Our target is an IclR family transcriptional regulator from Pseudomonadota.

Target sequence: MVQKQNRVEAVERALTILEAFTDQERSLSLVTLAERTGLYKSTILRLIGSLERFGYIVREGDGTYALGPSLWRLGNLFRHTGDMGELIRPQLAHLVEQTQETASFFIRLGSQRMCLYRLNSPKPARHHLDEGALLPIDRGATGRVLLAFNGEEGAFYDDIRAKGYAFSKGERDPDVAAIALPVLDRHGVMRGSISVSALITRLTDEKVESTVALLQASCDALRETMP

Starting minibinder: SEREERRAYLREAIKLYKMRIKRARRWLARAEKEGDEEAVKNIRKQIRMLEKSLARVKRRLLRNLLGLPPGPDDDDEDEEALRRFFEAR

Predicted starting complex, target first:
Amino acid sequence: MVQKQNRVEAVERALTILEAFTDQERSLSLVTLAERTGLYKSTILRLIGSLERFGYIVREGDGTYALGPSLWRLGNLFRHTGDMGELIRPQLAHLVEQTQETASFFIRLGSQRMCLYRLNSPKPARHHLDEGALLPIDRGATGRVLLAFNGEEGAFYDDIRAKGYAFSKGERDPDVAAIALPVLDRHGVMRGSISVSALITRLTDEKVESTVALLQASCDALRETMP
Amino acid sequence: SEREERRAYLREAIKLYKMRIKRARRWLARAEKEGDEEAVKNIRKQIRMLEKSLARVKRRLLRNLLGLPPGPDDDDEDEEALRRFFEAR
């Protein structure tokens, strides 16, 4: 798109209000919403009226606002519609069973990557990342894979394309290592990146080859089955 | 030595690229047989990307073999020098 003439500002502002919420806060005051969005309080109040009507925001007894249950319903519809989740989740389960570490599936969302599916390590000492989390695309194993296999140029990405995987140690989180591979469908379209991640002390250089082999088997299975 | 280790890496990378291109060509043949025009287009794009990367790695190997520093590639000239080097063997 040369110009962004097909954008509706009121809609984007309403979405920006929703994006102001984080996993660390259950509710936000009108003042905090104004500070985070850069919108006037009067504008926020007007938009919240519509968001409340559709159940995307609820007003708490103390006058603060929280995300509403319509978001849970839509999120469930997204997770339950489409073949991808039904095919990917069993592969994540197998990877966790075989490695005893966390397995995840990431997709690209603009300049970010989103954790779409995740199955945590059964081990008590593990890194924390929730489904729905947004991370920068330009760092970490899954982000590097998403860039490399979409044609990002340079020797660094040539190396990833040659090996068929990215191995990241401490790039995003100093305590975390991850190995990631691209997931393609039968049409050659990249659907995302599958990974195994662990505390850096557990995902050692000696385990890289075997972990890549497990991930590659999952990618091969998915390529045959994804529509 | 570091230089020898880099040479071994570059040779292994070439082997891996050839394997990946071969695999992609099998997928391409399957897509062509099935008449899947979208898949053909996408897989050809992937093969071009892999071939471009392979050419860069071959140039890096040639520079290493000639004792030149790793650095900016002079595209076609480096590829020609690498081809002559291997053909003379």

Every structure and every shift in binding here is a computational prediction, with no measurement to confirm it.

## Candidate 1

Versus the starting design, our first working design, Ala39→His is predicted to bind far worse. Ala39, on the binder's second helix, rests against the target's His187. With histidine there, no reliable binding position emerges. An imidazole ring probably needs more room than this close approach allows, and we keep alanine.

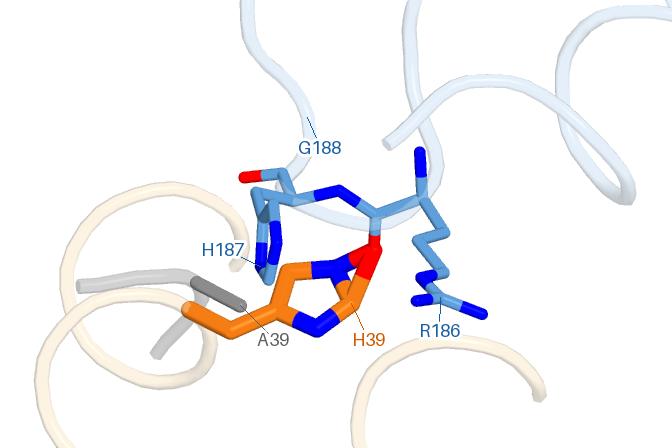
Ala39→His beside target Arg186, His187 and Gly188, with the old side chain gray, the new one orange and target residues blue. In every panel, a dashed line is a polar contact in that particular model; only those that persist from model to model count as bonds in the text.

## Candidate 2

Introducing Arg23→Thr is expected to leave binding essentially intact. Arg23, on the binder's first helix, forms a salt bridge with target Asp220, whereas the short, neutral threonine makes no lasting contact. That charge pair seems dispensable, but removing it gains nothing, so arginine stays.

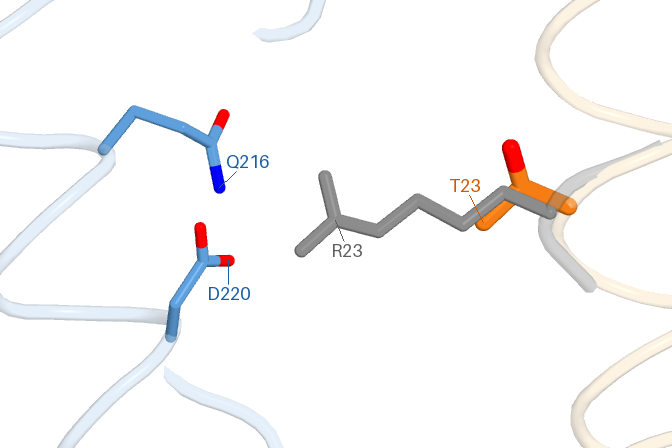
Arg23→Thr near target Gln216 and Asp220.

## Candidate 3

Now Lys52→Pro: predicted binding goes down. Lys52 reaches from the second helix to pair with target Glu153, and the proline variant cannot be placed with confidence. Proline removes the charge and also lacks the backbone NH that a helix relies on, so the cost may well be structural. We leave it behind.

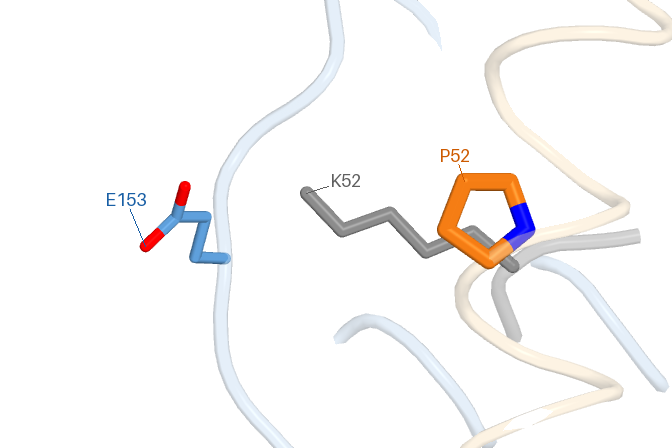
Lys52→Pro near target Glu153.

## Candidate 4

Following Arg30→Tyr, modelled affinity decreases relative to the working design. The first helix loses a salt bridge to target Glu224, and the arrangement of the complex becomes uncertain. We cannot tell from this whether the missing charge or the rigid aromatic ring is responsible. Arginine remains.

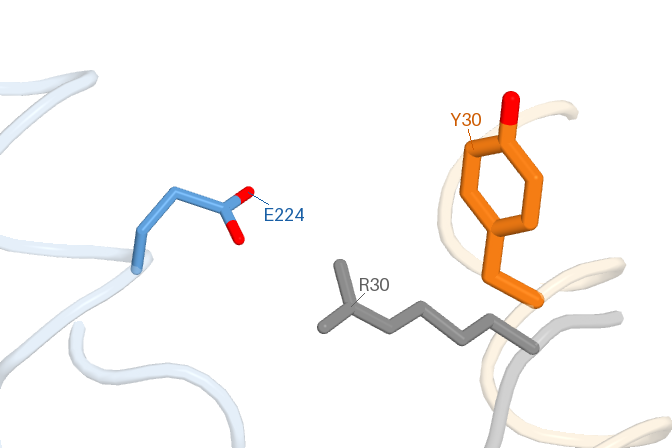
Arg30→Tyr near target Glu224.

## Candidate 5

Judged against the working design, the Arg20→Lys variant's predicted hold is looser. Arg20, on the first helix, hydrogen-bonds to the backbone of target Ala162 and Lys163, where a target helix ends. The lysine version finds no dependable fit despite keeping the charge. That suggests the site needs arginine's broad guanidinium group, which can serve several carbonyl oxygens at once, and we retain it.

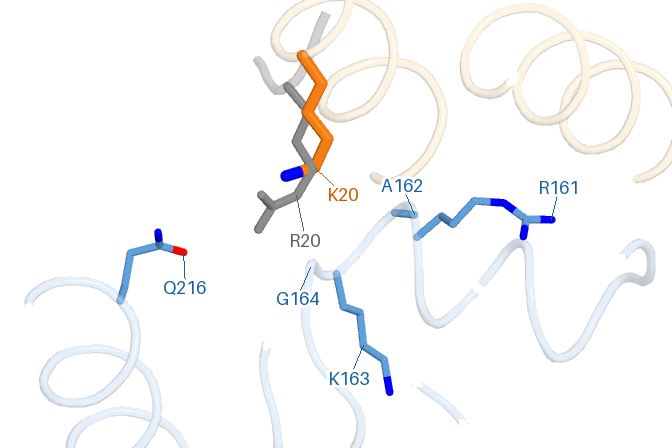
Arg20→Lys facing target Arg161, Ala162, Lys163 and Gly164.

## Candidate 6

Versus the working design, Ala13→Lys is predicted to bind worse. Ala13, on the first helix, only grazes target Ala162, and with lysine the model settles on no clear complex. Target Asp158 and Asp159 might look like inviting partners, but a charged amine may be costly to enclose between the helices. We do not adopt it.

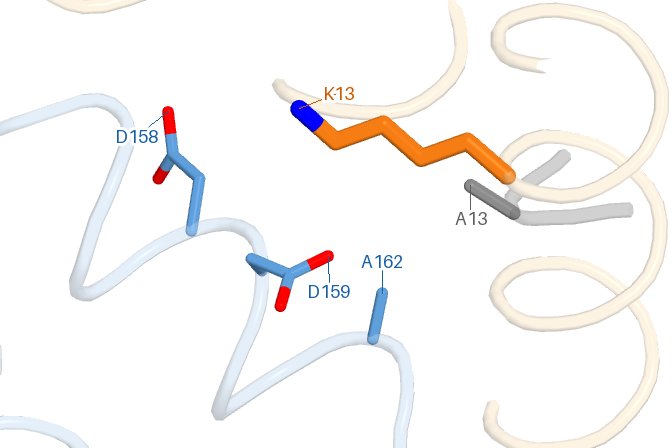
Ala13→Lys near target Asp158, Asp159 and Ala162.

## Candidate 7

Introducing Asn42→Leu is expected to lower binding sharply. From the second helix, Asn42 hydrogen-bonds to the backbone of target His187 and lies against Gly188. Leucine is similar in size but cannot make that bond, and its variant has no convincing placement. This target loop appears to need a polar partner, so asparagine stays.

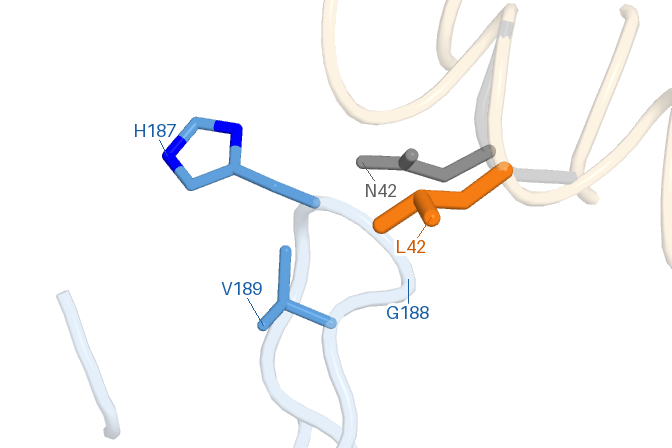
Asn42→Leu, laid onto the earlier design's pose, beside target His187, Gly188 and Val189.

## Candidate 8

Next, Arg30→Tyr/Ala39→Leu: predicted binding goes down a long way. Arg30 had paired with target Glu224 and Ala39 had nestled against His187; now the binding position is unresolved. Tyr30 alone costs less, so leucine probably adds to the damage, fitting the idea that position 39 has little spare room. Neither change is kept.

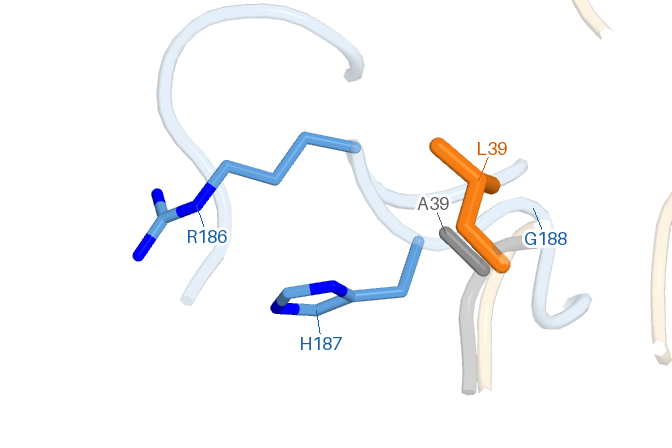
Ala39→Leu beside target Arg186, His187 and Gly188.

## Candidate 9

With Tyr17→Lys/Trp27→Asn, computed affinity falls far below that of the working design. Both positions lie on the first helix. Tyr17 covers target Asp158, Arg161 and Ala162 and hydrogen-bonds to the Asp158 backbone, while Trp27 leans on Arg223. The variant yields no trustworthy complex. Trading two rings for polar side chains plausibly strips away too much nonpolar surface, though we cannot apportion the loss. We discard both.

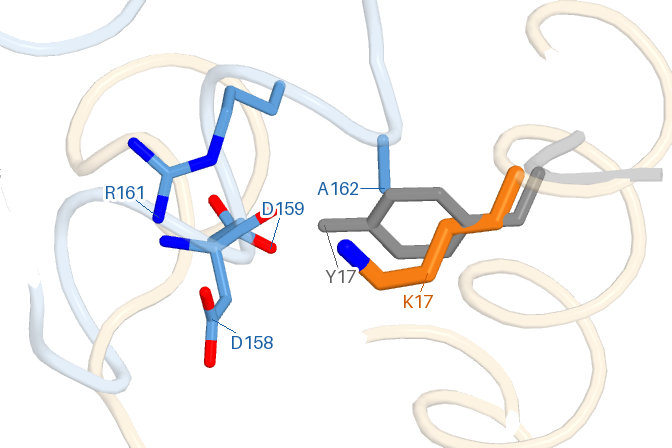
Tyr17→Lys, laid onto the earlier design's pose, near target Asp158, Arg161 and Ala162.

## Candidate 10

Judged against the working design, Leu16→Ile gives a looser predicted hold. Leu16, on the first helix, sits against target Ala162, and its isomer leaves the docking uncertain. Isoleucine is just as hydrophobic but branches closer to the backbone, so shape is the likely problem. Leucine stays.

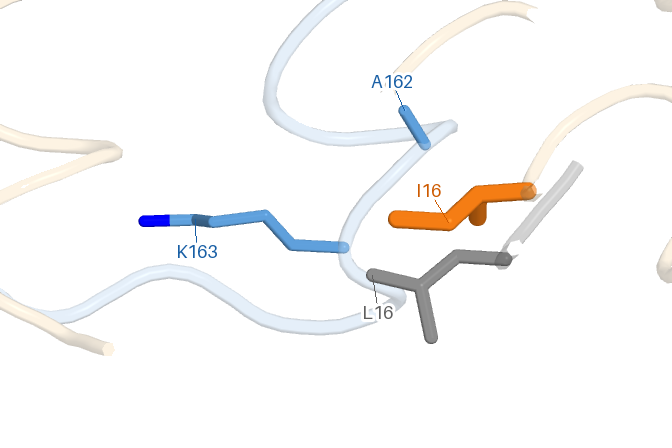
Leu16→Ile beside target Ala162 and Lys163.

## Candidate 11

Versus the working design, Tyr9→Lys/Leu16→Met is predicted to bind about equally well. On the first helix, Tyr9 touches and hydrogen-bonds to target Asp159, while lysine makes no persistent contact despite its complementary charge. Met16 keeps leucine's contact with target Ala162 and extends to Lys163, and binder Leu82 newly meets target Phe156. Flexible methionine seems to fit where isoleucine does not, though gains and losses may be cancelling. We carry neither change forward.

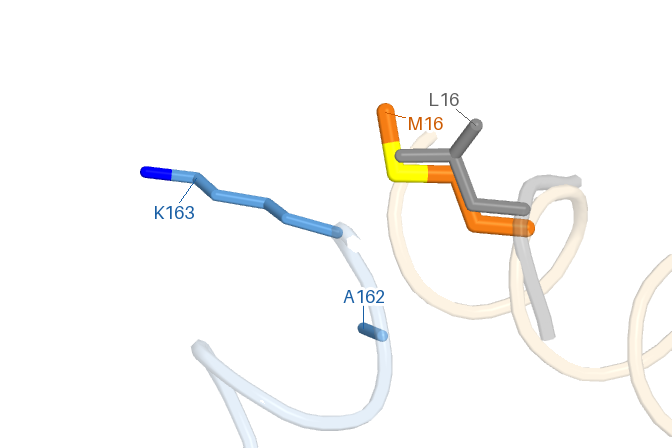
Leu16→Met beside target Ala162 and Lys163.

## Candidate 12

Introducing Arg30→Met/Gln46→Leu is expected to leave binding roughly where it is. Met30 gives up the bridge to target Glu224. On the second helix, Leu46 exchanges glutamine's hydrogen bond to the target's Gly188 backbone for a faint touch on Leu184. Elsewhere, binder Arg23 loses target Asp220, and binder Asp78 gains a hydrogen bond to the target's Ala155 backbone. Since the Glu224 bridge can go, the earlier trouble with Tyr30 may lie in its ring. The working design stands.

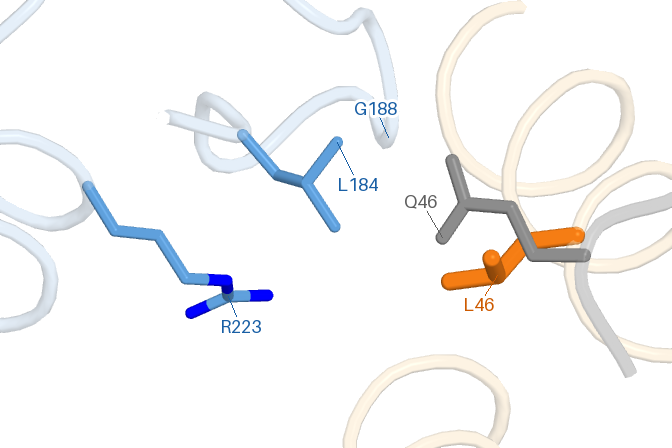
Gln46→Leu near target Leu184, Gly188 and Arg223.

## Candidate 13

Consider Ala13→Trp/Ala39→Ser: predicted binding goes down. The binder's two alanines had met target Ala162, lightly, and His187; their replacements leave no well-defined complex. Tryptophan may be too bulky, or serine's hydroxyl unwelcome against the loop, and this pairing cannot separate those explanations. Both changes are dropped.

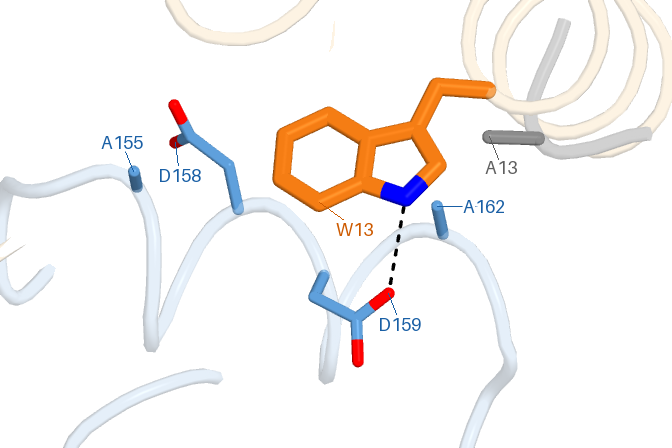
Ala13→Trp near target Ala155, Asp158, Asp159 and Ala162.

## Candidate 14

After Arg56→Gln, modelled affinity decreases from that of the working design. Arg56, on the second helix, forms a salt bridge with target Asp158 but also lies near the like charge of Arg161. Neutral glutamine can offer neither the attraction nor the repulsion, and no secure fit is found. The attraction apparently matters more, so we keep arginine.

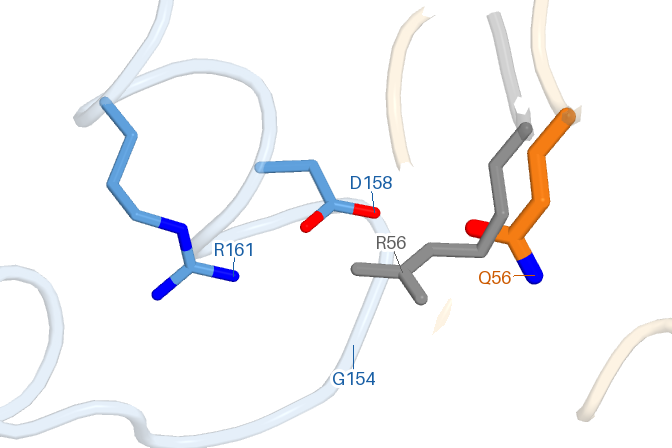
Arg56→Gln near target Gly154, Asp158 and Arg161.

## Candidate 15

Judged against the working design, the Trp27→Val/Asp36→Leu variant's expected hold is looser. Trp27 offers its broad ring to target Arg223, and Asp36, in the loop between the binder's first two helices, hydrogen-bonds to target His187. Valine has far less reach, leucine cannot form that bond, and the variant's position is in doubt. Either loss could be responsible, and we take neither change.

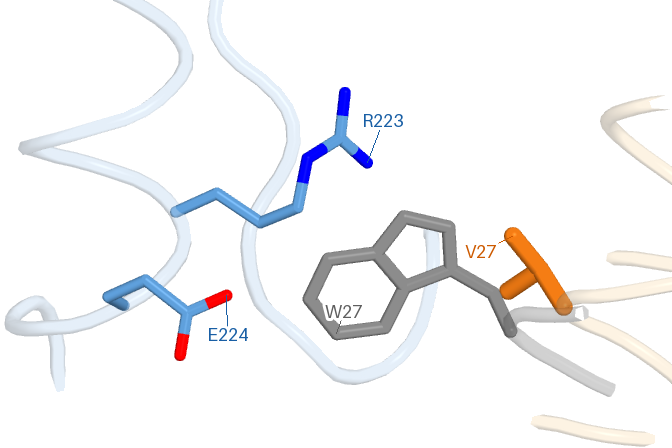
Trp27→Val near target Arg223 and Glu224.

## Candidate 16

Versus the working design, Ala13→Met/Asp75→Asn is predicted to bind far better. Where alanine merely brushed target Ala162, Met13 lies against Asp158. Asn75, in a binder loop, lightly touches target Ala155, where aspartate had no stable contact. Binder Arg20 also gains packing against target Ala162.

Methionine plausibly fills a gap without lysine's charge or tryptophan's rigid bulk. Removing a negative charge near an acidic stretch of the target may help too, so the credit belongs to the pair. This becomes our working design.

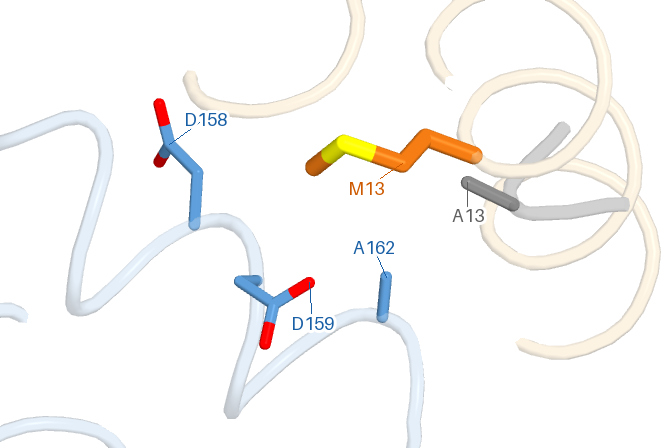
Ala13→Met near target Asp158, Asp159 and Ala162.

## Candidate 17

Introducing Arg56→Pro/Asp78→Ser into this new working design is expected to lower binding greatly. Pro56 abandons the salt bridge to target Asp158. Ser78, on the third helix, just reaches target Ala155, where aspartate had no regular partner. Binder Leu16 and Ser53 gain packing against target Lys163 and Asp158, respectively, but hydrogen bonds to the target backbone disappear: Tyr17's to Ala162, and Arg20's to Arg161 and Ala162.

The lost bridge echoes Arg56→Gln, and proline may also distort the helix, though serine's share is unknown. We keep neither.

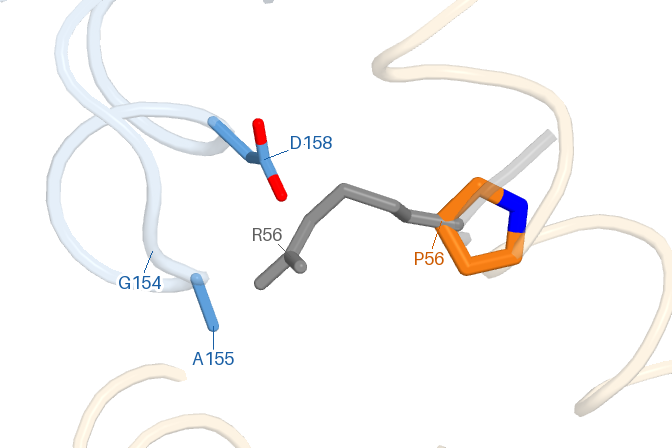
Arg56→Pro near target Gly154, Ala155 and Asp158.

## Candidate 18

Now Tyr17→Leu: predicted binding goes up. In the working design, Tyr17 hydrogen-bonds to the backbone of target Asp158 and Ala162 and lies across both residues and Arg161. Leucine touches only Ala162. Around it, binder Met13 gains target Ala162, Leu16 gains Lys163 and Trp27 gains Leu184, while binder Gln46 loses its bond to the Gly188 backbone and Lys52 its bridge to Glu153.

The contacts alone do not clearly explain the gain, but a smaller nonpolar side chain may let its neighbors settle more closely. We keep the change.

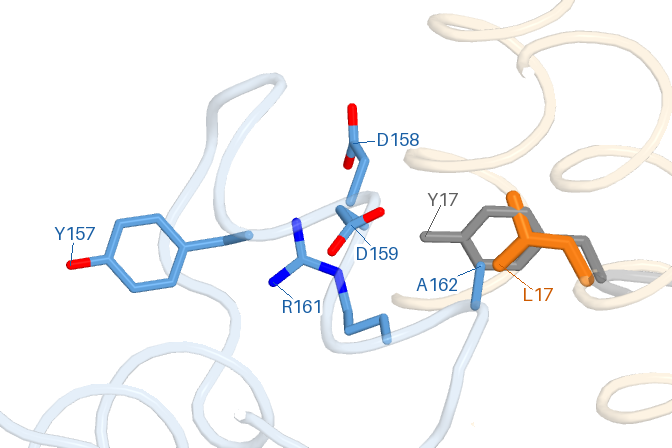
Tyr17→Leu near target Asp158, Arg161 and Ala162.

## What the target wants

The best design overall carries Ala13→Met/Tyr17→Leu/Asp75→Asn. It is predicted to bind far better than the starting design, with a confidently modelled interface.

Final sequence: SEREERRAYLREMIKLLKMRIKRARRWLARAEKEGDEEAVKNIRKQIRMLEKSLARVKRRLLRNLLGLPPGPDDNDEDEEALRRFFEAR

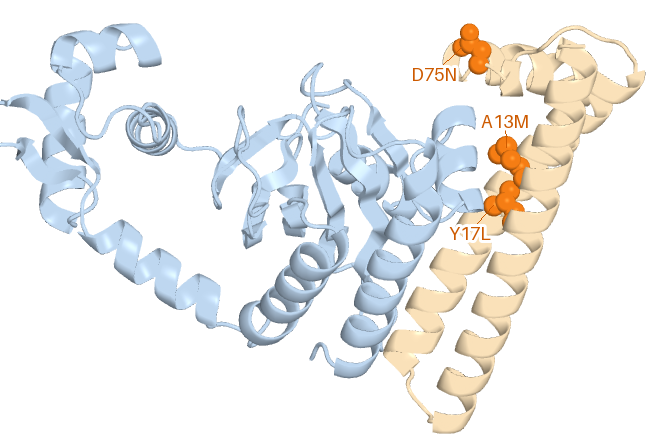
The whole final complex, with the target pale blue, the binder pale orange and the side chains that differ from the start as orange spheres.

Around target Ala162, the predictions favor medium-sized nonpolar side chains on the binder: methionine at 13, leucine or perhaps methionine at 16, and leucine at 17. Methionine 13 earns its place together with the neutral Asn75. Flanking this patch, they favor arginine at 20 to bond with the target backbone and arginine at 56 to pair with target Asp158. Binder Met49 and Ser53 also contact this region, but are untested.

At the target's His187 loop, the predictions favor a small alanine at binder position 39 and a hydrogen-bonding asparagine at 42. Binder Trp27, against target Leu184, Gly188 and Arg223, and Asp36, bonded to His187, also look worth keeping, although both were changed only in pairs. The salt bridges from binder positions 23, 30 and 52 appear less important.

The predictions argue against bulk at 39, lysine at 13 or 20, isoleucine at 16, tyrosine at 30 and proline in the second helix. Overall, they favor snug nonpolar packing framed by a few well-placed polar groups.